Target, a putative MobA-like protein from Planctomycetota (possibly one domain of it): MNHLLTPIVLAAGASSRMGTSKALLDFGGRTALDRVLDTAAGFGKAVVVLGSGAEEIEKRCELGRATVVRNSDWAKGMTSSLQTGLKALPENAEGFFVWPVDLPLVPAETLRELGMRFWILRQNRRRPIVIPKASRRGHPVLFDRVYADEVLALSSGEPPRTVVDRHAAQVEEIPAGDVTVRDLDTPEDYARAAKR

Starting binder, a 91-residue minibinder: LSRQTRALYHYLWDIHDDFVPEDDFEMQRRVIRLMAQLAQLFEDMTQEDRRELMRKLRRVRREARDAEELERRLEELVREYRRRVEELLRQ

Predicted complex (target, then binder):
Amino acid sequence: MNHLLTPIVLAAGASSRMGTSKALLDFGGRTALDRVLDTAAGFGKAVVVLGSGAEEIEKRCELGRATVVRNSDWAKGMTSSLQTGLKALPENAEGFFVWPVDLPLVPAETLRELGMRFWILRQNRRRPIVIPKASRRGHPVLFDRVYADEVLALSSGEPPRTVVDRHAAQVEEIPAGDVTVRDLDTPEDYARAAKR
Amino acid sequence: LSRQTRALYHYLWDIHDDFVPEDDFEMQRRVIRLMAQLAQLFEDMTQEDRRELMRKLRRVRREARDAEELERRLEELVREYRRRVEELLRQ
Repeated sequence: MNHLLTPIVLAAGASSRMGTSKALLDFGGRTALDRVLDTAAGFGKAVVVLGSGAEEIEKRCELGRATVVRNSDWAKGMTSSLQTGLKALPENAEGFFVWPVDLPLVPAETLRELGMRFWILRQNRRRPIVIPKASRRGHPVLFDRVYADEVLALSSGEPPRTVVDRHAAQVEEIPAGDVTVRDLDTPEDYARAAKR
Repeated sequence: LSRQTRALYHYLWDIHDDFVPEDDFEMQRRVIRLMAQLAQLFEDMTQEDRRELMRKLRRVRREARDAEELERRLEELVREYRRRVEELLRQ
């Protein structure tokens, strides 16, 4: 188990188009958040960032296996939620995944490949940002811990991609499946994904 | 990375989890570094050397008694196969 890489799972946003939090959407008898945590179990104890609907999510998901934090500023967007998660990053973490819960079908193999490339680059004295690539760059993104302070310094209007763009020379793309870019925005997206 | 290297890396993680305590972060770092070195070398190995390494790793998994012995055995493998890969690339 790769305890030195910490998944930060972003589950703070509202899901008003579906009438429920995306974290609670059902996939084969598991909530989206529980599936993400099932897949993340091969890594360090996940940090789950909640916001909108936190009480119901805590009741319905198996969060005893994660560090749960709440972002009271969730309406400011993804950057504030990621910053909240980073404040709970364990001191022993050498890297962190950024993983939005609306991409719940990413397989464990993808995380392991991201981790493998990360460690190869680290032993070659690099400080990598490893990103799955399908039709475009996707998630989860694996950051070297060295970038945590830079993300914490972003204003709420600056997306985490700002840090990626500043360090383009450290970016490594890994071929990955479409599930790394196909988020759950509409009921049709969910219906297609849920048949799995 | 090749499909074979991914399989090697997954197997190295199985070995790591058999021997390295979850709370020994320094041993984790040292063993992971050696695993990454082996994975990088594996891409450049001949098929014969790849099969030989897999046989040796299966023996290490059977015979090592603790994380310190695992580390020592992996260091020896890294040194041996680095030498072979470097010789191969000079040809």

The binder addressed a surface with two different characters. One part was the target's helical stretch from Glu109 to Asn124, where charged residues (Glu109, Arg112, Glu113) sit among greasy ones (Met116, Trp119, Ile120). The other was the target's N-terminal loop, Met1 to Leu4, with Asn92 and Glu94 in a loop nearby. Two binder helices did most of the work: helix 1 carried Arg6, Tyr9, His10, Trp13 and Asp17, and helix 2 carried Phe25, Gln28, Arg29, Ile32, Ala36 and Gln40. Structures and binding changes alike were computed by a prediction model; nothing was tested in the lab.

### Variant 1: residues 32 and 37

Swapping in serine in place of Ile32 and valine in place of Gln37, both on helix 2, was predicted to leave a much weaker binder of the target. Ile32 had rested against the target's Trp119. Ser32 still touched Trp119 and gained a hydrogen bond to the backbone of the target's Met1, while Val37 kept the contact with Gln123 that Gln37 had made. Elsewhere, Asp17 lost its hydrogen bond to Met1 and Gln40 lost its own to Gln123. A likely reason is that small, polar serine offers Trp119 less greasy surface than isoleucine, though the two mutations were not separated. The starting design remained the best design so far.

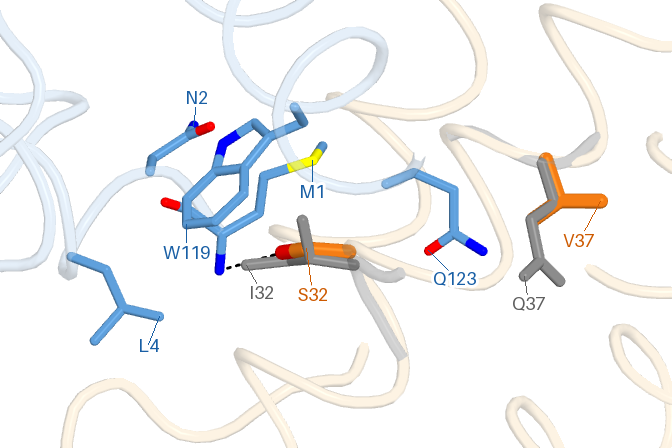
Close-up of serine in place of Ile32 and valine in place of Gln37, with the old side chains in gray, the new ones in orange, and the target's Met1, Asn2, Leu4, Trp119 and Gln123 in blue. Throughout, dashed lines are the polar contacts of just the one model drawn; the text counts only contacts that most of the models share.

### Variant 2: residues 17 and 36

With glutamate in place of Asp17 on helix 1 and valine in place of Ala36 on helix 2, binding to the target was predicted to stay about the same. Asp17 had hydrogen-bonded to the backbone of the target's Met1; Glu17 formed a salt bridge with the target's Arg112 instead. Val36 kept Ala36's contacts with Trp119 and Ile120 and added Gln123. Against that, Gln28 lost His3, and both Gln37 and Gln40 lost contacts with Gln123. The gains and losses probably offset each other. The variant was not carried forward.

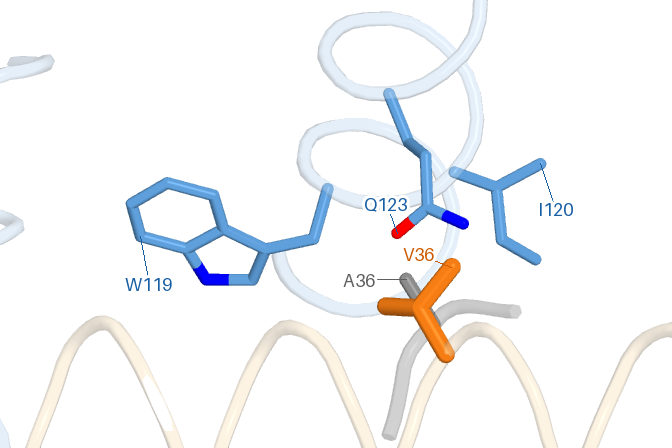
Close-up of valine in place of Ala36, with the target's Trp119, Ile120 and Gln123.

### Variant 3: residues 16 and 32

The binder with methionine in place of His16 and glutamate in place of Ile32 was expected to bind the target far less avidly than the best design so far. His16, on helix 1, had made only marginal contact with the target's Met1, whereas Ile32 covered Trp119. The model could not place this variant reliably on the target, so its new contacts cannot be read. Glutamate brings a negative charge to a spot where isoleucine had met an aromatic ring, which may be the cause. The best design so far was unchanged.

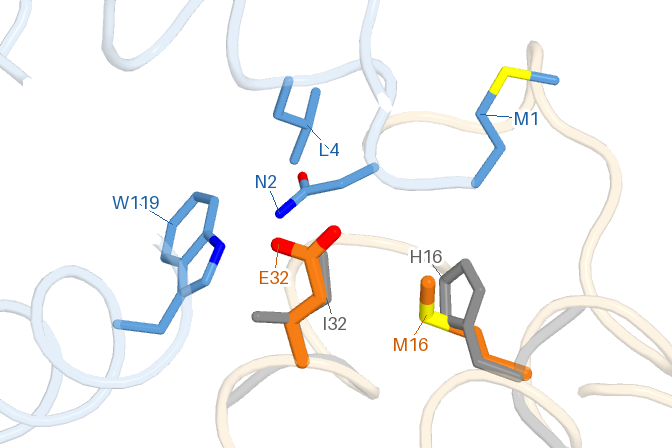
Close-up of glutamate in place of Ile32 and methionine in place of His16, laid onto the earlier design's pose, with the target's Met1, Asn2, Leu4 and Trp119.

### Variant 4: residues 22 and 36

On this prediction, glutamine in place of Glu22, in the loop before helix 2, and valine in place of Ala36 made binding weaker. Gln22 still touched the target's His3, as Glu22 had, and Val36 again reached Gln123 as well as Trp119 and Ile120. Gln37 and Gln40 lost contacts with Gln123, but the same losses had accompanied valine 36 in the variant that held level. The contacts therefore do not explain the drop; the loss of Glu22's negative charge is one possibility. The starting design still stood.

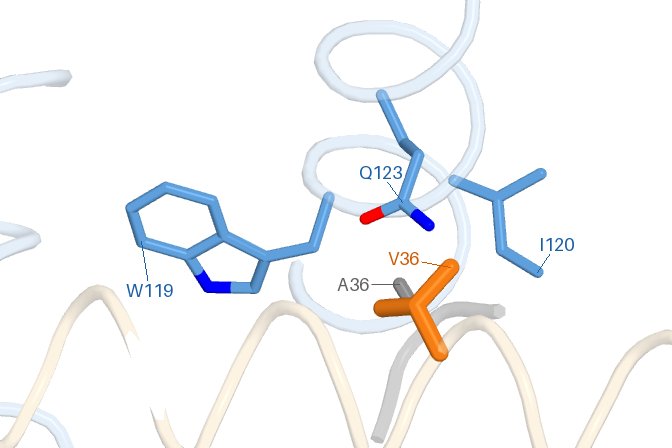
Close-up of valine in place of Ala36, with the target's Trp119, Ile120 and Gln123.

### Variant 5: residues 9 and 13

In the variant with leucine in place of Tyr9 and serine in place of Trp13, both on helix 1, the predicted bond with the target was far weaker than in the best design so far. Tyr9 had lain against the target's Met116 and Trp13 against Asn2. No dependable binding pose emerged. Together the mutations removed two aromatic side chains from one helix, and serine is much smaller than tryptophan, so lost contact area is a reasonable inference. Neither mutation could be blamed alone, and the design was not updated.

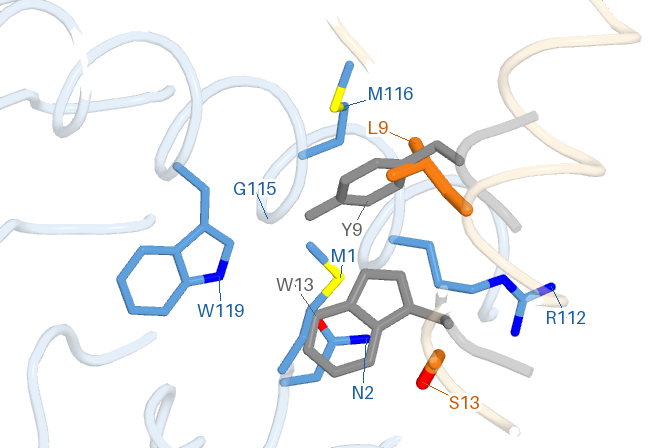
Close-up of leucine in place of Tyr9 and serine in place of Trp13, with the target's Met1, Asn2, Arg112, Gly115, Met116 and Trp119.

### Variant 6: residues 28 and 29

Swapping in histidine in place of both Gln28 and Arg29, neighbors on helix 2, was predicted to leave a far weaker binder of the target. Gln28 had touched the target's His3, and Arg29 had formed a salt bridge with Glu94. The model gave no trustworthy placement for the pair. Histidine is shorter than arginine and often uncharged, so the salt bridge was probably hard to replace. The starting design was kept.

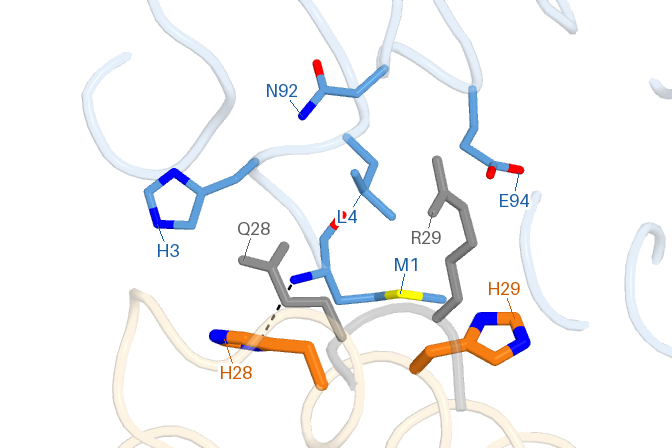
Close-up of histidine in place of Arg29 and of Gln28, with the target's Met1, His3, Leu4, Asn92 and Glu94.

### Variant 7: residues 9 and 28

With leucine in place of Tyr9 and methionine in place of Gln28, binding to the target was predicted to weaken. Leu9 kept the contact with the target's Met116. Met28 held His3 and added Met1 and Leu4, a sensible match for a greasy side chain. However, Leu1 lost Met116, Ala36 lost Trp119, and Gln40 lost its hydrogen bond to Gln123. Those losses may have outweighed the gains around Met28. This variant, too, was set aside.

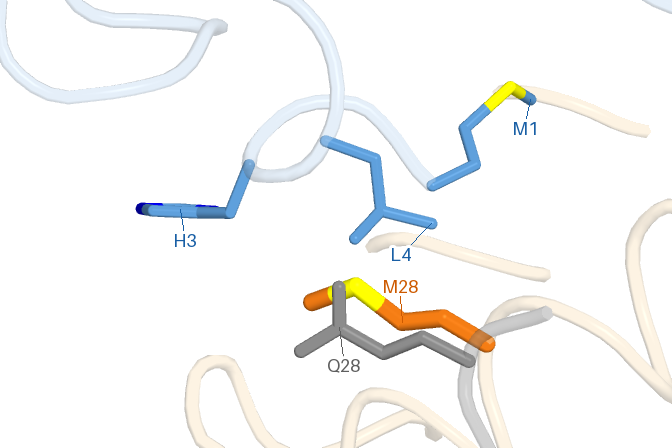
Close-up of methionine in place of Gln28, with the target's Met1, His3 and Leu4.

### Variant 8: residues 22 and 39

The binder with serine in place of Glu22 and phenylalanine in place of Ala39 was expected to bind the target less avidly than the best design so far. Ser22 still met the target's His3. Ala39, on helix 2, had scarcely reached Ile120, while Phe39 lay against both Ile120 and Met116. Yet Arg6 lost packing against Glu113. Extra greasy contact did not bring a predicted gain, perhaps because the bulky ring disturbed its surroundings. The starting design remained in place.

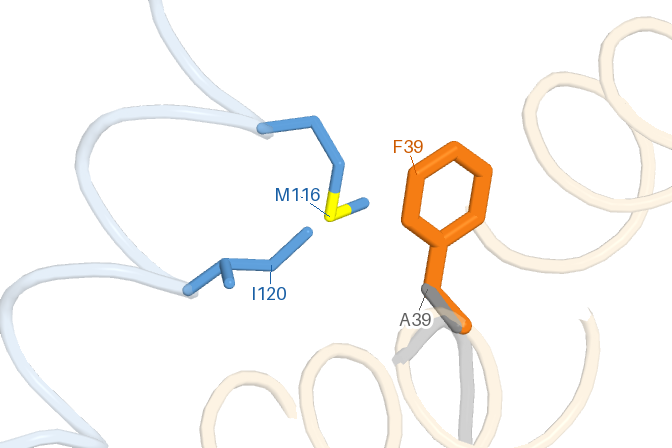
Close-up of phenylalanine in place of Ala39, with the target's Met116 and Ile120.

### Variant 9: residues 17 and 22

On this prediction, leucine in place of Asp17 and arginine in place of Glu22 made binding much weaker. Asp17 had hydrogen-bonded to the backbone of the target's Met1, and Glu22 had touched His3. The interface could not be modelled with confidence. Leucine's side chain cannot form such a hydrogen bond, and arginine reverses the charge at position 22; either change could have hurt. Both original residues were retained.

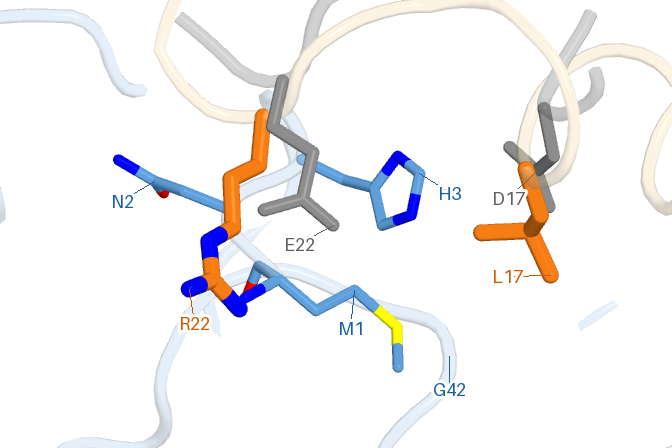
Close-up of arginine in place of Glu22 and leucine in place of Asp17, with the target's Met1, Asn2, His3 and Gly42.

### Variant 10: residues 10 and 28

In the variant with asparagine in place of His10 and methionine in place of Gln28, the predicted bond with the target was stronger than in the best design so far. His10, on helix 1, had packed against and hydrogen-bonded to the target's Arg112; Asn10 hardly met it. Met28 kept His3 and added Leu4, and this greasy pairing is the likelier source of the gain. The credit remains shared, since methionine 28 had also appeared in a weaker variant alongside leucine 9. This variant became the best design so far.

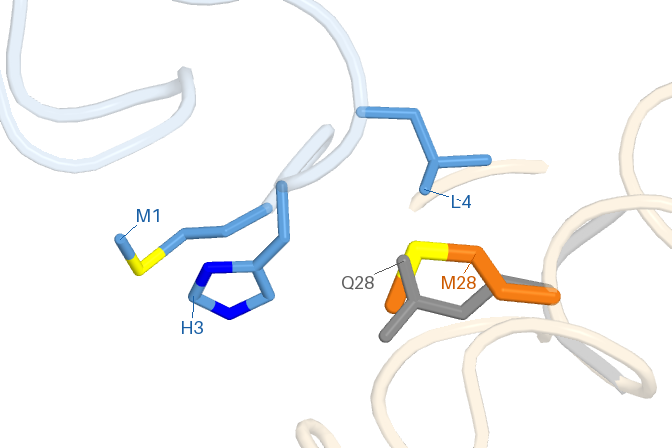
Close-up of methionine in place of Gln28, with the target's Met1, His3 and Leu4.

### Variant 11: residues 29 and 40

Swapping in isoleucine in place of Arg29 and leucine in place of Gln40, both on helix 2, was predicted to leave a far weaker binder of the target. Arg29 had touched the target's Leu4 and paired with Glu94, while Gln40 had met Ile120 and hydrogen-bonded to Gln123. No reliable pose was found. Neither replacement can supply the lost polar interactions, which probably mattered. The design with Asn10 and Met28 was kept.

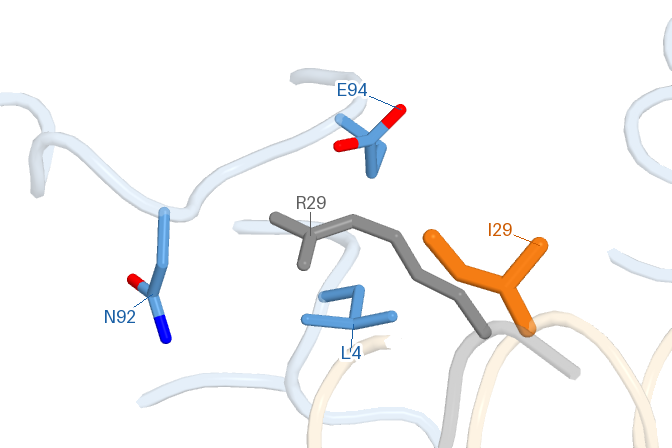
Close-up of isoleucine in place of Arg29, with the target's Leu4, Asn92 and Glu94.

### Variant 12: residues 9 and 10

With serine in place of Tyr9 and tryptophan in place of Asn10, binding to the target was predicted to weaken greatly. Ser9 still touched the target's Met116, and Trp10 lay against Glu109 and Arg112, where Asn10 had done little. Trp13 gained Phe43 and Arg112, though Leu1 lost Met116. The contacts, more numerous if anything, do not explain so large a drop. The best design so far did not change.

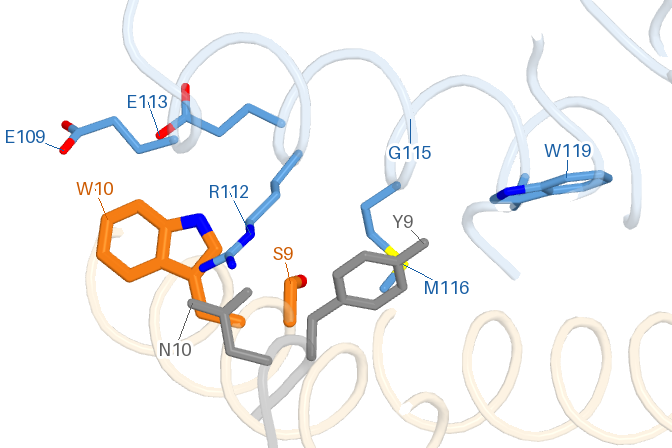
Close-up of tryptophan in place of Asn10 and serine in place of Tyr9, with the target's Glu109, Arg112, Glu113, Gly115, Met116 and Trp119.

### Variant 13: residues 9 and 25

The binder with threonine in place of Tyr9 and tyrosine in place of Phe25 was expected to bind the target more avidly than the best design so far. The binder shifted on the surface. Thr9 kept the target's Met116 and added Glu113, which Leu1 and Arg6 also now touched, while Asn10 reached Glu109. Trp13 gave up Met1 and Asn2. Tyr25, at the start of helix 2, held the same Leu4 and Asn92 as Phe25. The smaller threonine may have allowed the shift, but the mutations came together. Both were carried forward.

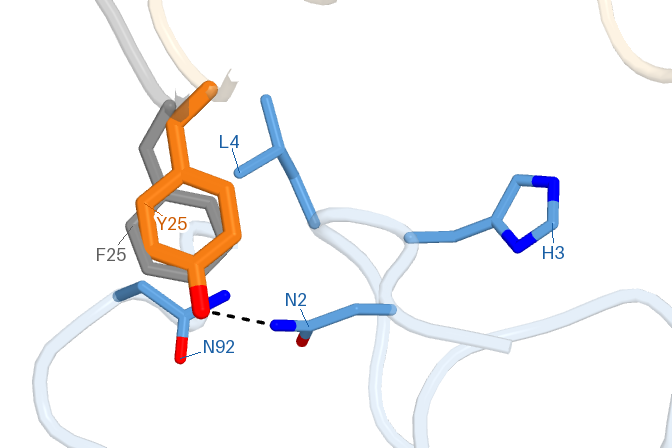
Close-up of tyrosine in place of Phe25, with the target's Asn2, His3, Leu4 and Asn92.

### Variant 14: residues 12 and 29

On this prediction, valine in place of Leu12 and phenylalanine in place of Arg29 made binding far weaker. Leu12, on helix 1, had packed against the target's Met116, and Arg29 had again paired with Glu94. The model lost any dependable placement. Phenylalanine has no charge to offer Glu94, a probable part of the problem, while the smaller valine may have added to it. The design with Thr9 and Tyr25 remained the reference.

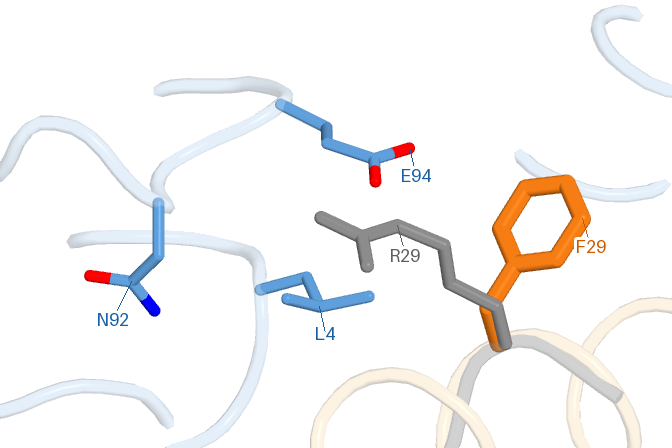
Close-up of phenylalanine in place of Arg29, laid onto the earlier design's pose, with the target's Leu4, Asn92 and Glu94.

### Variant 15: residues 9 and 59

In the variant with tyrosine in place of Thr9 and glutamate in place of Arg59, the predicted bond with the target was weaker than in the best design so far. The binder shifted again: Tyr9 touched Met116 but not Glu113, Leu1 also left Glu113, and Asn10 lost Glu109 and its backbone hydrogen bond to Arg112. Trp13 regained Met1 and Asn2. Residue 59, on helix 3, had no steady target contact before or after, so the loss more likely came from position 9. Thr9 stayed.

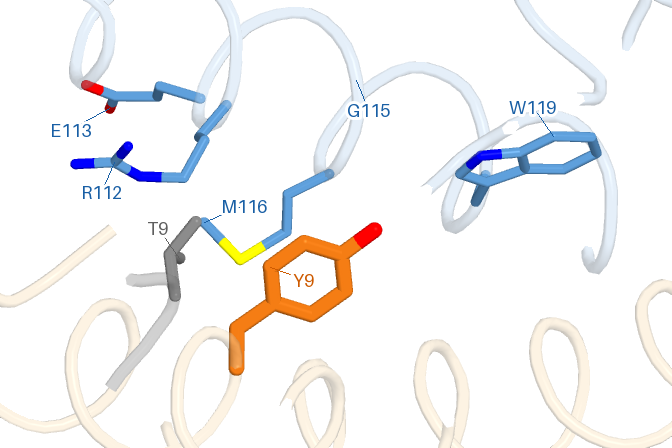
Close-up of tyrosine in place of Thr9, with the target's Arg112, Glu113, Gly115, Met116 and Trp119.

### Variant 16: residues 16 and 67

Swapping in tyrosine in place of His16 and glycine in place of Ala67 was predicted to leave an equally good binder of the target. His16 had only grazed the target's His3; Tyr16 packed against Met1 and Asn2 and hydrogen-bonded to Met1's backbone. Arg29, however, lost packing against Glu94, which may have cancelled the gain. Residue 67, on helix 4, made no steady contact either way. The variant was not carried forward.

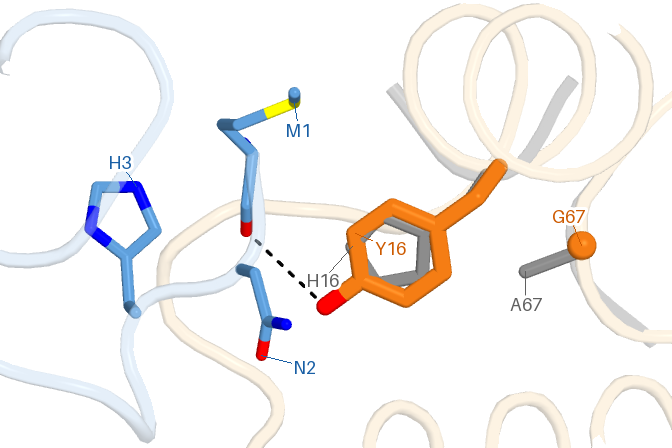
Close-up of tyrosine in place of His16 and glycine in place of Ala67, with the target's Met1, Asn2 and His3.

### The design that stood at the end

The best design overall carried Thr9, Asn10, Tyr25 and Met28, and was predicted to bind far better than the starting binder: LSRQTRALTNYLWDIHDDFVPEDDYEMMRRVIRLMAQLAQLFEDMTQEDRRELMRKLRRVRREARDAEELERRLEELVREYRRRVEELLRQ

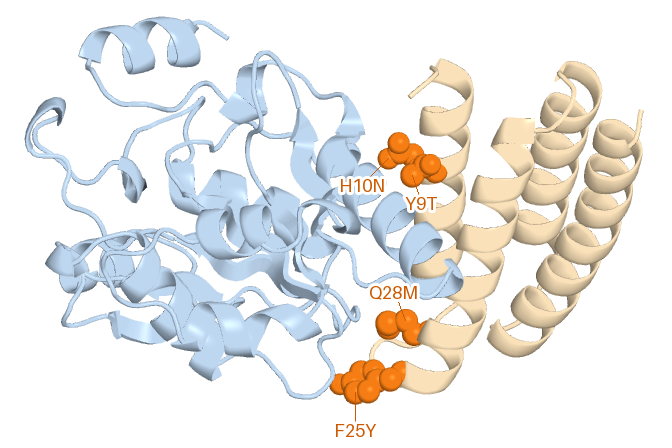
The whole final complex, with the target in pale blue, the binder in pale orange, and the side chains that differ from the start as orange spheres.

### What this target wants from a binder

The predictions favor a binder that treats the two halves of the site differently. Against the target's N-terminal loop, helix 2 should offer a greasy side chain at position 28, where methionine met His3 and Leu4, and an aromatic one at 25, against Leu4 and Asn92. Arginine at 29 should be kept to pair with Glu94: every variant that replaced it was predicted to be far weaker, though always with a second mutation.

Against the target's helical stretch, isoleucine at 32 suits Trp119; serine and glutamate there both accompanied large predicted losses. Position 9 seems to favor threonine over tyrosine, while leucine and serine appeared only in weaker variants. Asparagine at 10 was part of a predicted gain, and tryptophan there part of a large loss. Trp13, Leu12 and Gln40 are best left alone, since the variants that changed them fared badly, even if none was tested by itself.

Acidic residues suit positions 17 and 22. Glutamate could stand in for aspartate at 17, but leucine there, paired with arginine at 22, was predicted to be very costly. Above all, new contacts should not be taken as proof of better binding: phenylalanine at 39 and tryptophan at 10 both added them in variants predicted to be weaker.